Q: The target is the KH-like domain of the GTPase Der from Rhodopirellula baltica: SRVSTGELNRILRAAIEQHPPAMYQGRRPKIFYATQVSTEPPTVVVMCSDPKALTHDYQRYLIGWMRDHLPFGEVPIKLYMQQRS

The starting binder is a nanobody: QVQLVESGGGLVQAGGSLRLSCAASGFTSRIINMAWFRRAPGKEREFVAAINWSRGDTFYTDSVKGRFTISRDHAKNTVSLQMNSLRPEDTAVYYCAALTVSIRGGKPTFKTYWGQGTRVTVSA

Structure prediction before any mutation:
């Protein structure tokens, strides 16, 4: 399935607000926005300040949140973190 | 070579309007979306708006909803940001960004490109 950019970002911002990412090397990583790249499998790219700071566990949290709140829930979701620069 | 060139910045009084434009050239990979970011003096760059290149659906940061409109023109290969009801806190250098994808063997590779920025100053 495909979701709008607006819906994707609304759902992900709710996830971040509920459980923000931890500090990494003295700084809290920022998530700017996300976009869906493909549908088979559902593939989401998250634009962020530092992909290394968004841990494997945090990414699993985001995947679980998306599975629960978007029409991806029963298929594998691919999640990529892309540095803005 | 890939280029993103912003234009349309300037000085405007609060309550005024400006239209920014960003011309994209030299892309060989598929553009997924284009976006505007801004950097105010003393602050880090922040997201403003994004538009899906093919479908045209949009997303805005809360502080600009209802005042700013992002649009794209496939024929001119441009993205624009119409900024209405401008406030002093909108003062920033505005940057155009593009996200591309290329697929090799079914695996996506993503790349982000940035323009040099255009300065917007909103006086009280």
């Amino acid at each position: 399935s495909r979701v709008s950019t607006g819906e994707l970002n609304r759902i992900l911002r709710a996830a971040i607000e509920q459980h923000p990412p931890a500090m990494y090397q003295g700084r809290r990583p920022k998530i700017f926005y996300a976009t869906q790249v493909s549908t088979e499998p559902p593939t989401v790219v998250v634009m962020c300040s530092d992909p290394k700071a968004l841990t494997h566990d945090y990414q699993r949290y985001l995947i679980g949140w998306m599975r629960d709140h978007l029409p991806f829930g029963e298929v594998p979701i691919k999640l990529y973190m892309q540095q803005r620069s | 070579q890939v280029q993103l060139v912003e234009s349309g910045g300037g000085l405007v009084q609060a309550g005024g309007s400006l239209r920014l434009s960003c011309a994209a050239s030299g892309f060989t990979s598929r553009i997924i979306n284009m976006a505007w970011f801004r950097r105010a003096p003393g602050k880090e760059r922040e997201f403003v708006a994004a538009i899906n290149w093919s479908r045209g659906d949009t997303f805005y940061t809360d502080s600009v909803k209802g005042r700013f409109t992002i649009s794209r023109d496939h024929a001119k290969n441009t993205v624009s940001l119409q900024m209405n009801s401008l406030r002093p806190e909108d003062t920033a250098v505005y940057y155009c960004a593009a996200l591309t994808v290329s697929i090799r063997g079914g695996k996506p590779t993503f790349k982000t490109y940035w323009g040099q920025g255009t300065r917007v100053t909103v006086s009280a």

Where do they meet?

A: The nanobody covers target strands carrying Y33, V37, M47 and Y80, a helix bearing T5 and N9, and the loop arginines R2 and R84. Numbering is sequential along each chain, not by an antibody scheme. All structures and outcomes are computed rather than measured, reflecting how a structure prediction model rates each variant's interface.

Q: The first step swaps F to L at position 59 and T to I at position 112 in the binder. What happens?

A: It is a slightly poorer predicted binder, so the start remains the incumbent, the best design so far. In CDR2, leucine keeps target T5, N9 and Y33 but loses the ring's contacts with G6 and R13. In CDR3, I112 adds target Q82 to M47 and R84. Reduced helix coverage may outweigh that gain.

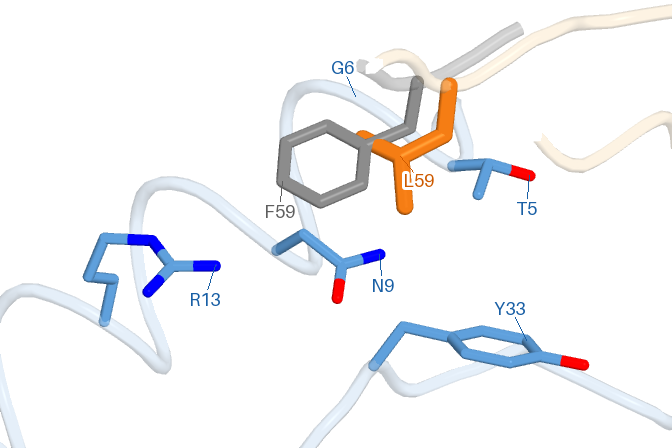
F to L at position 59, old side chain gray and new orange, with target T5, N9, R13 and Y33 in blue. The close-ups each come from a single predicted structure, whose polar contacts are dashed; the text follows the consensus of the predictions, so the two can differ.

Q: What about R to W at position 30, N to F at 33, R to L at 55 and D to L at 57?

A: That is a far poorer predicted binder, and it is dropped. The model cannot place it reliably. The swaps remove binder N33's hydrogen bond to target Y33 and binder D57's bonds to target T5, plausible losses, though no swap can be singled out.

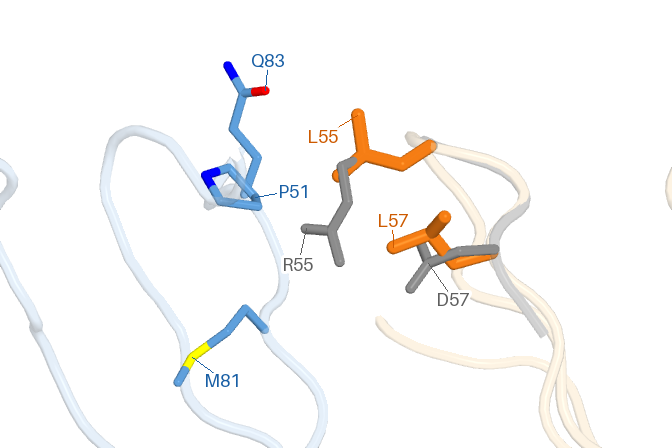
R to L at position 55 and D to L at 57, the old binder overlaid on the new pose, near target P51, M81 and Q83.

Q: And N to D at position 33 alone?

A: This makes a far better predicted binder and a new incumbent. The CDR1 residue still packs against target Y33 and hydrogen-bonds to it, but now also forms a salt bridge with target R84. Aspartate probably suits the spot by adding a complementary charge in nearly the same shape.

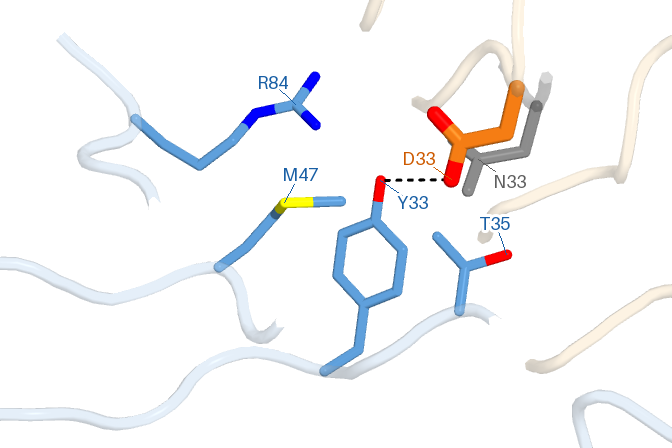
N to D at position 33, with target Y33 and R84.

Q: What does P to Y at position 108 do?

A: It gives a comparable predicted binder and is not kept. This CDR3 proline touches only target Y80, while tyrosine also reaches V37 and T43 and hydrogen-bonds to S38. The extra contacts bring no evident benefit.

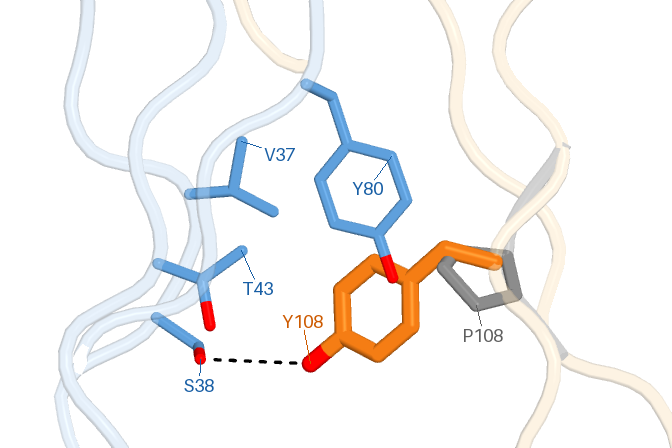
P to Y at position 108, with target V37, S38, T43 and Y80.

Q: How about D to Y at position 33?

A: The result is a far poorer predicted binder, so D33 stays. Aspartate's bonds to target Y33 and R84 give way to an uncertain pose. The charge is gone, and the ring is probably too bulky here.

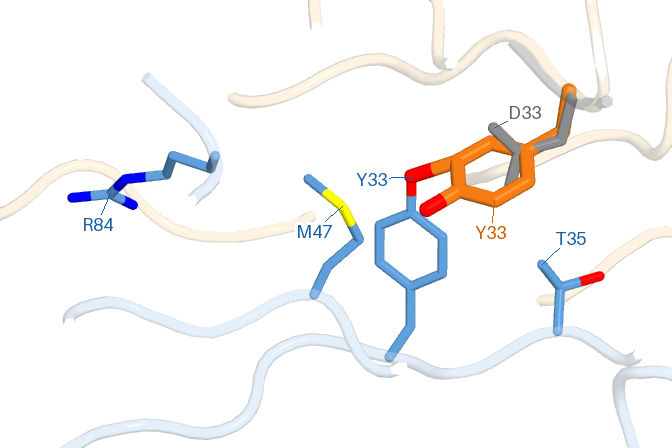
D to Y at position 33, with target Y33 and R84.

Q: Suppose the swaps are R to A at position 55 and K to S at 111?

A: That is a better predicted binder, and both carry forward. In CDR2, R55 lies against target R2, positive beside positive. Alanine hardly reaches R2, which now forms a salt bridge with binder D57. Position 111 only grazes target Q82 either way. Relief of repulsion is a likely reason, although the swaps are not separated.

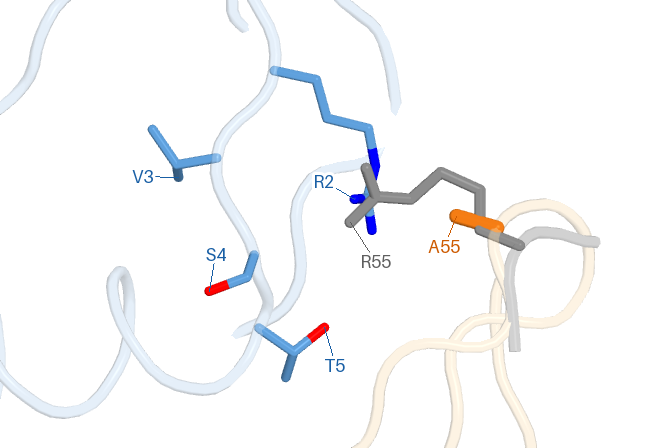
R to A at position 55, with target R2 and S4.

Q: In CDR3, what of K to D at position 107, P to Y at 108, S to N at 111 and T to D at 112?

A: As a predicted binder it is level with the incumbent, which stays. D107 pairs with target K78, where lysine had no lasting contact, and D112 leaves target Q82 to pair with R84. Y108 again spreads beyond target Y80, while N111 has no stable partner. Losing the salt bridge from binder E44 to target R27 may offset the gains.

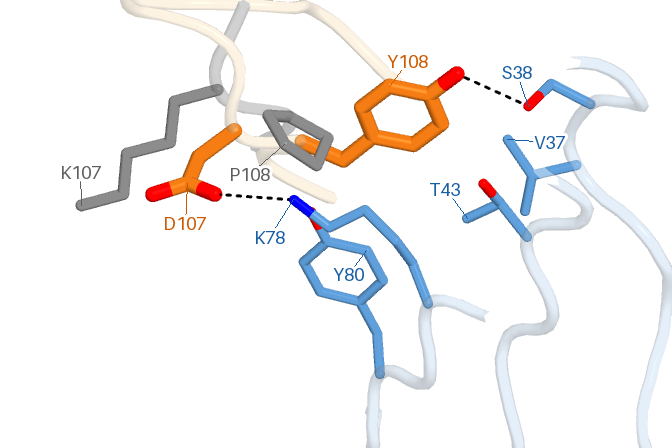
P to Y at position 108 and K to D at 107, with target S38, K78 and Y80.

Q: And P to Y at position 108 by itself on this incumbent?

A: It is again neither a better nor a poorer predicted binder, and proline remains. Tyrosine adds target V37, S38 and T43 as before, so a wider footprint there seems insufficient alone.

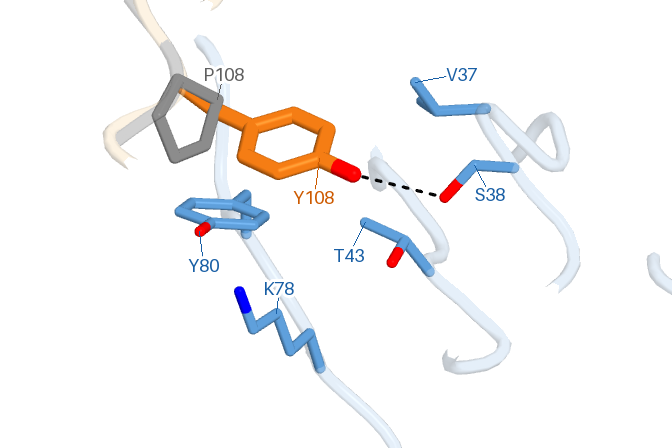
P to Y at position 108, with target V37, S38, T43 and Y80.

Q: What comes of I to V at position 32, S to T at 102, P to Y at 108 and T to D at 112?

A: A better predicted binder, which becomes the incumbent with all four swaps. V32 keeps isoleucine's contact with target V37, and position 102 still has no settled partner. Y108 extends from target Y80 to V37, T43 and K78, hydrogen-bonding to S38 and T43. D112 trades target Q82 for a salt bridge with R84, and binder N52 gains a hydrogen bond to target T35. Since Y108 and D112 also appeared together in a neutral step, the credit stays with the combination.

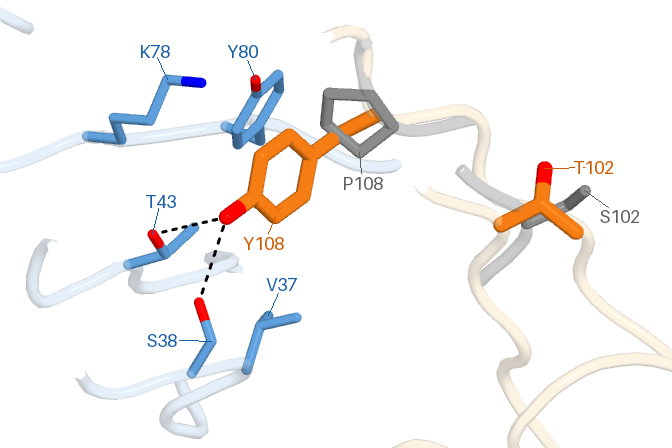
P to Y at position 108 and S to T at 102, with target S38, T43, K78 and Y80.

Q: How does F to Y at position 59 fare?

A: It is about as good a predicted binder, and is not adopted. Both rings rest on target T5, N9 and Y33. The hydroxyl adds a hydrogen bond to target R13, perhaps worth little more than bonding to water.

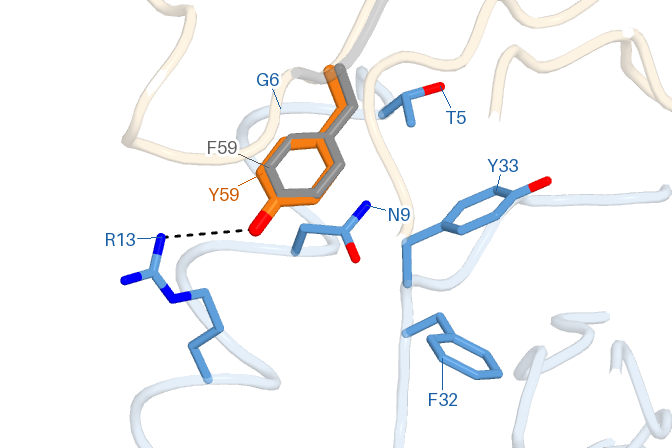
F to Y at position 59, with target T5, N9, R13 and Y33.

Q: Take D to L at position 33, A to L at 50, A to E at 55 and A to E at 97. What then?

A: The design is a similar predicted binder, so the incumbent holds. L33 still packs against target Y33 and T35 but loses the hydrogen bond and salt bridge. L50 adds target T5, and E55 touches target R2 as alanine does. E97 hydrogen-bonds to target Y33, whereas alanine only brushes R84. These gains may compensate for losing aspartate.

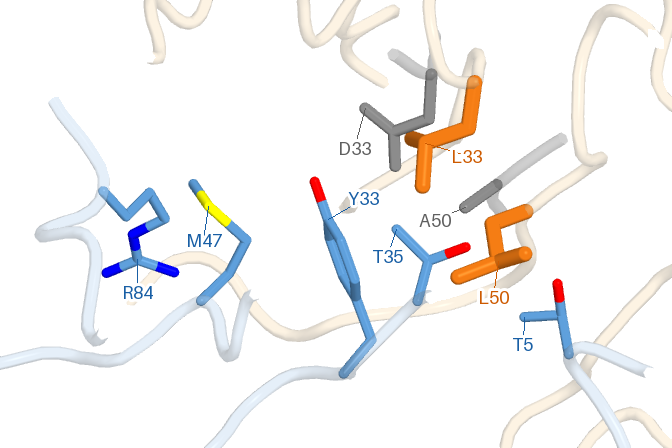
D to L at position 33 and A to L at 50, with target T5, Y33, T35 and R84.

Q: What about A to D at position 97 with D to S at 112?

A: This yields an equivalent predicted binder, and neither swap is kept. Position 112 exchanges its salt bridge with target R84 for a hydrogen bond to Q82, while position 97 goes from a glancing contact with R84 to a backbone hydrogen bond. The trade appears even.

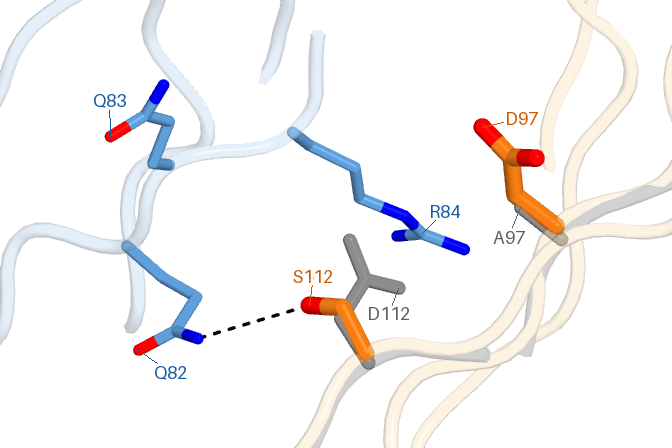
D to S at position 112 and A to D at 97, with target Q82 and R84.

Q: And Y to P at position 108 with D to S at 112?

A: It is much the same as a predicted binder, leaving the incumbent in place. Proline retains only target Y80, and serine gives up the R84 bridge and just skims target Q83. Those lost contacts look dispensable.

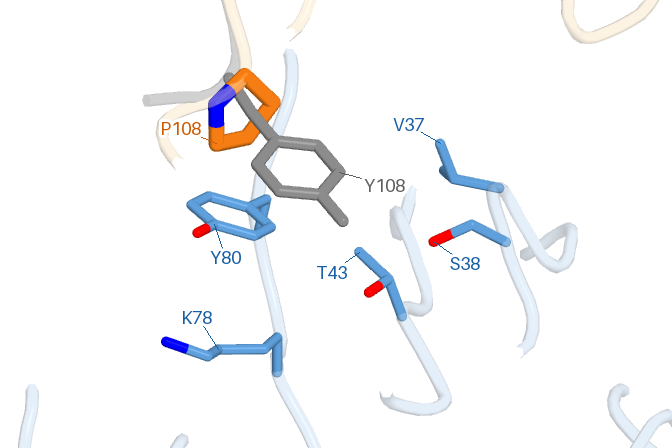
Y to P at position 108, with target S38, T43 and Y80.

Q: What follows from D to T at position 33, A to G at 55, D to E at 57 and G to N at 106?

A: A far poorer predicted binder, which is discarded. T33 hydrogen-bonds to target Y33 and R84 but lacks the charge for a salt bridge. G55 loses contact with target R2, and E57 holds target T5 without aspartate's bridge to R2. Position 106 keeps its backbone bond to target K78. Binder F37 and F59 also come off target Y33, so the damage may be cumulative.

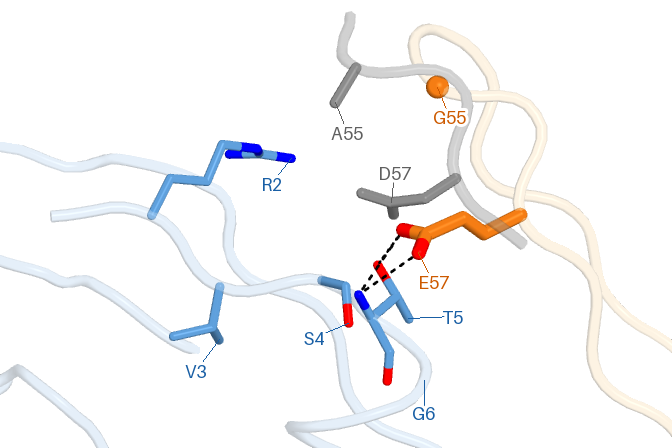
D to E at position 57 and A to G at 55, with target R2, S4 and T5.

Q: How about R to E at position 30, V to I at 32, N to E at 52 and Y to P at 108?

A: The incumbent stays, as this is a far poorer predicted binder. E30 loses arginine's hydrogen bond to the target V37 backbone, and E52 loses asparagine's bonds to target T35 and the Q36 backbone. I32 still touches target V37, while P108 retreats to target Y80. Earlier incumbents carried I32 and P108, so suspicion falls mainly on positions 30 and 52.

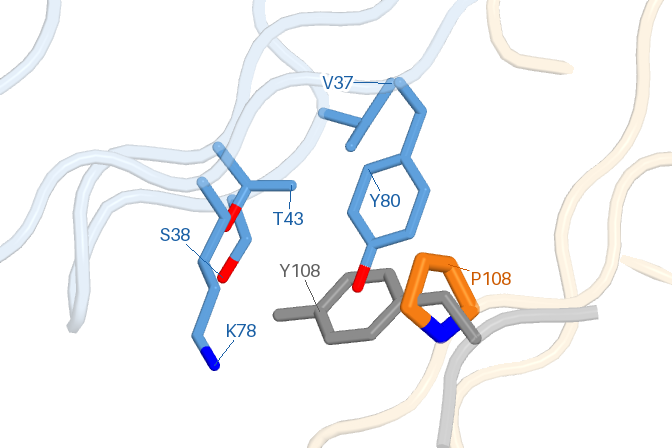
Y to P at position 108, with target V37, T43 and Y80.

Q: What of D to W at position 33 and L to Y at 99?

A: Together they make a far poorer predicted binder and are rejected. No trustworthy pose emerges. In the incumbent, D33 sits against target Y33 and T35, and L99 against target V45, M47 and Q82. Larger rings may overcrowd either spot.

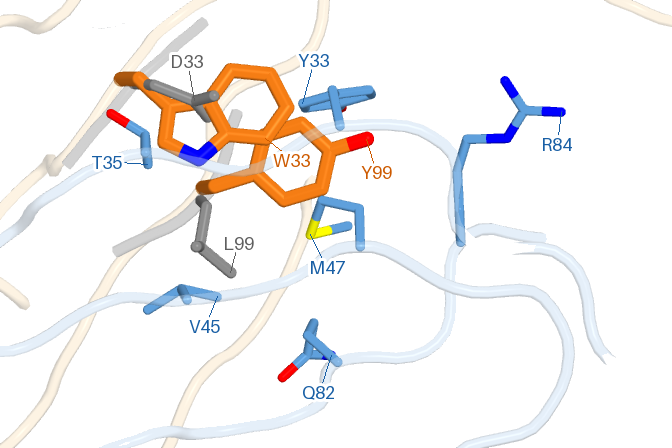
D to W at position 33 and L to Y at 99, with target Y33, V45, M47 and R84.

Q: And D to T at position 112?

A: That predicted binder is on a par with the incumbent, so aspartate stays. Threonine replaces the salt bridge to target R84 with a hydrogen bond to the Q83 backbone, suggesting that charge is optional here.

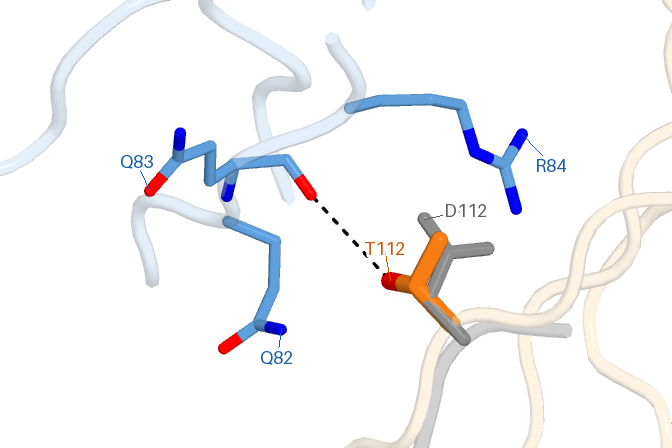
D to T at position 112, with target Q83 and R84.

Q: Which design is best overall?

A: The incumbent, a far better predicted binder than the start, with a confidently modelled interface: QVQLVESGGGLVQAGGSLRLSCAASGFTSRIVDMAWFRRAPGKEREFVAAINWSAGDTFYTDSVKGRFTISRDHAKNTVSLQMNSLRPEDTAVYYCAALTVTIRGGKYTFSDYWGQGTRVTVSA

It carries I to V at position 32, N to D at 33, R to A at 55, S to T at 102, P to Y at 108, K to S at 111 and T to D at 112.

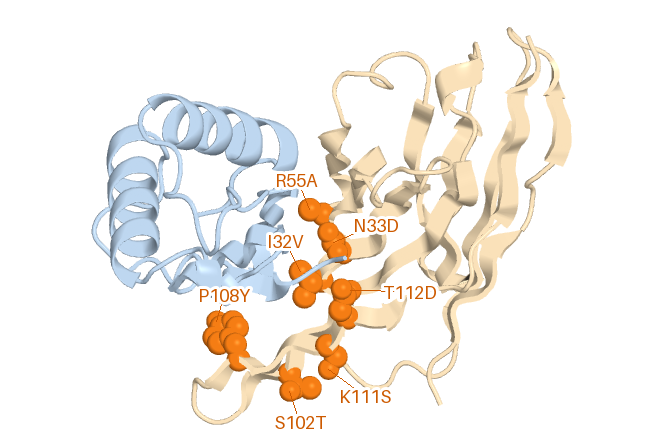
The final complex, target pale blue and binder pale orange, with changed side chains as orange spheres.

Q: So what does this target want from a binder?

A: The predictions most clearly favor a compact acid at binder position 33, meeting target Y33 and R84, although leucine is tolerated alongside other swaps. Binder aromatics F37, F47 and F59 surround target Y33, with tyrosine also acceptable at 59, while hydrophobic L99 and F110 cover the strands around target V45.

Near target R2 and T5, they favor binder D57 and a position 55 free of positive charge. Binder R30 and N52 seem worth keeping as hydrogen-bond partners for the target strand from T35 to V37. Both lessons come from grouped swaps. Binder positions 108 and 112 are permissive, and extra contacts there do little alone.

The predictions argue against aromatic rings at binder position 33, a positive charge beside target R2, and wholesale replacement of the polar anchors with hydrophobic side chains.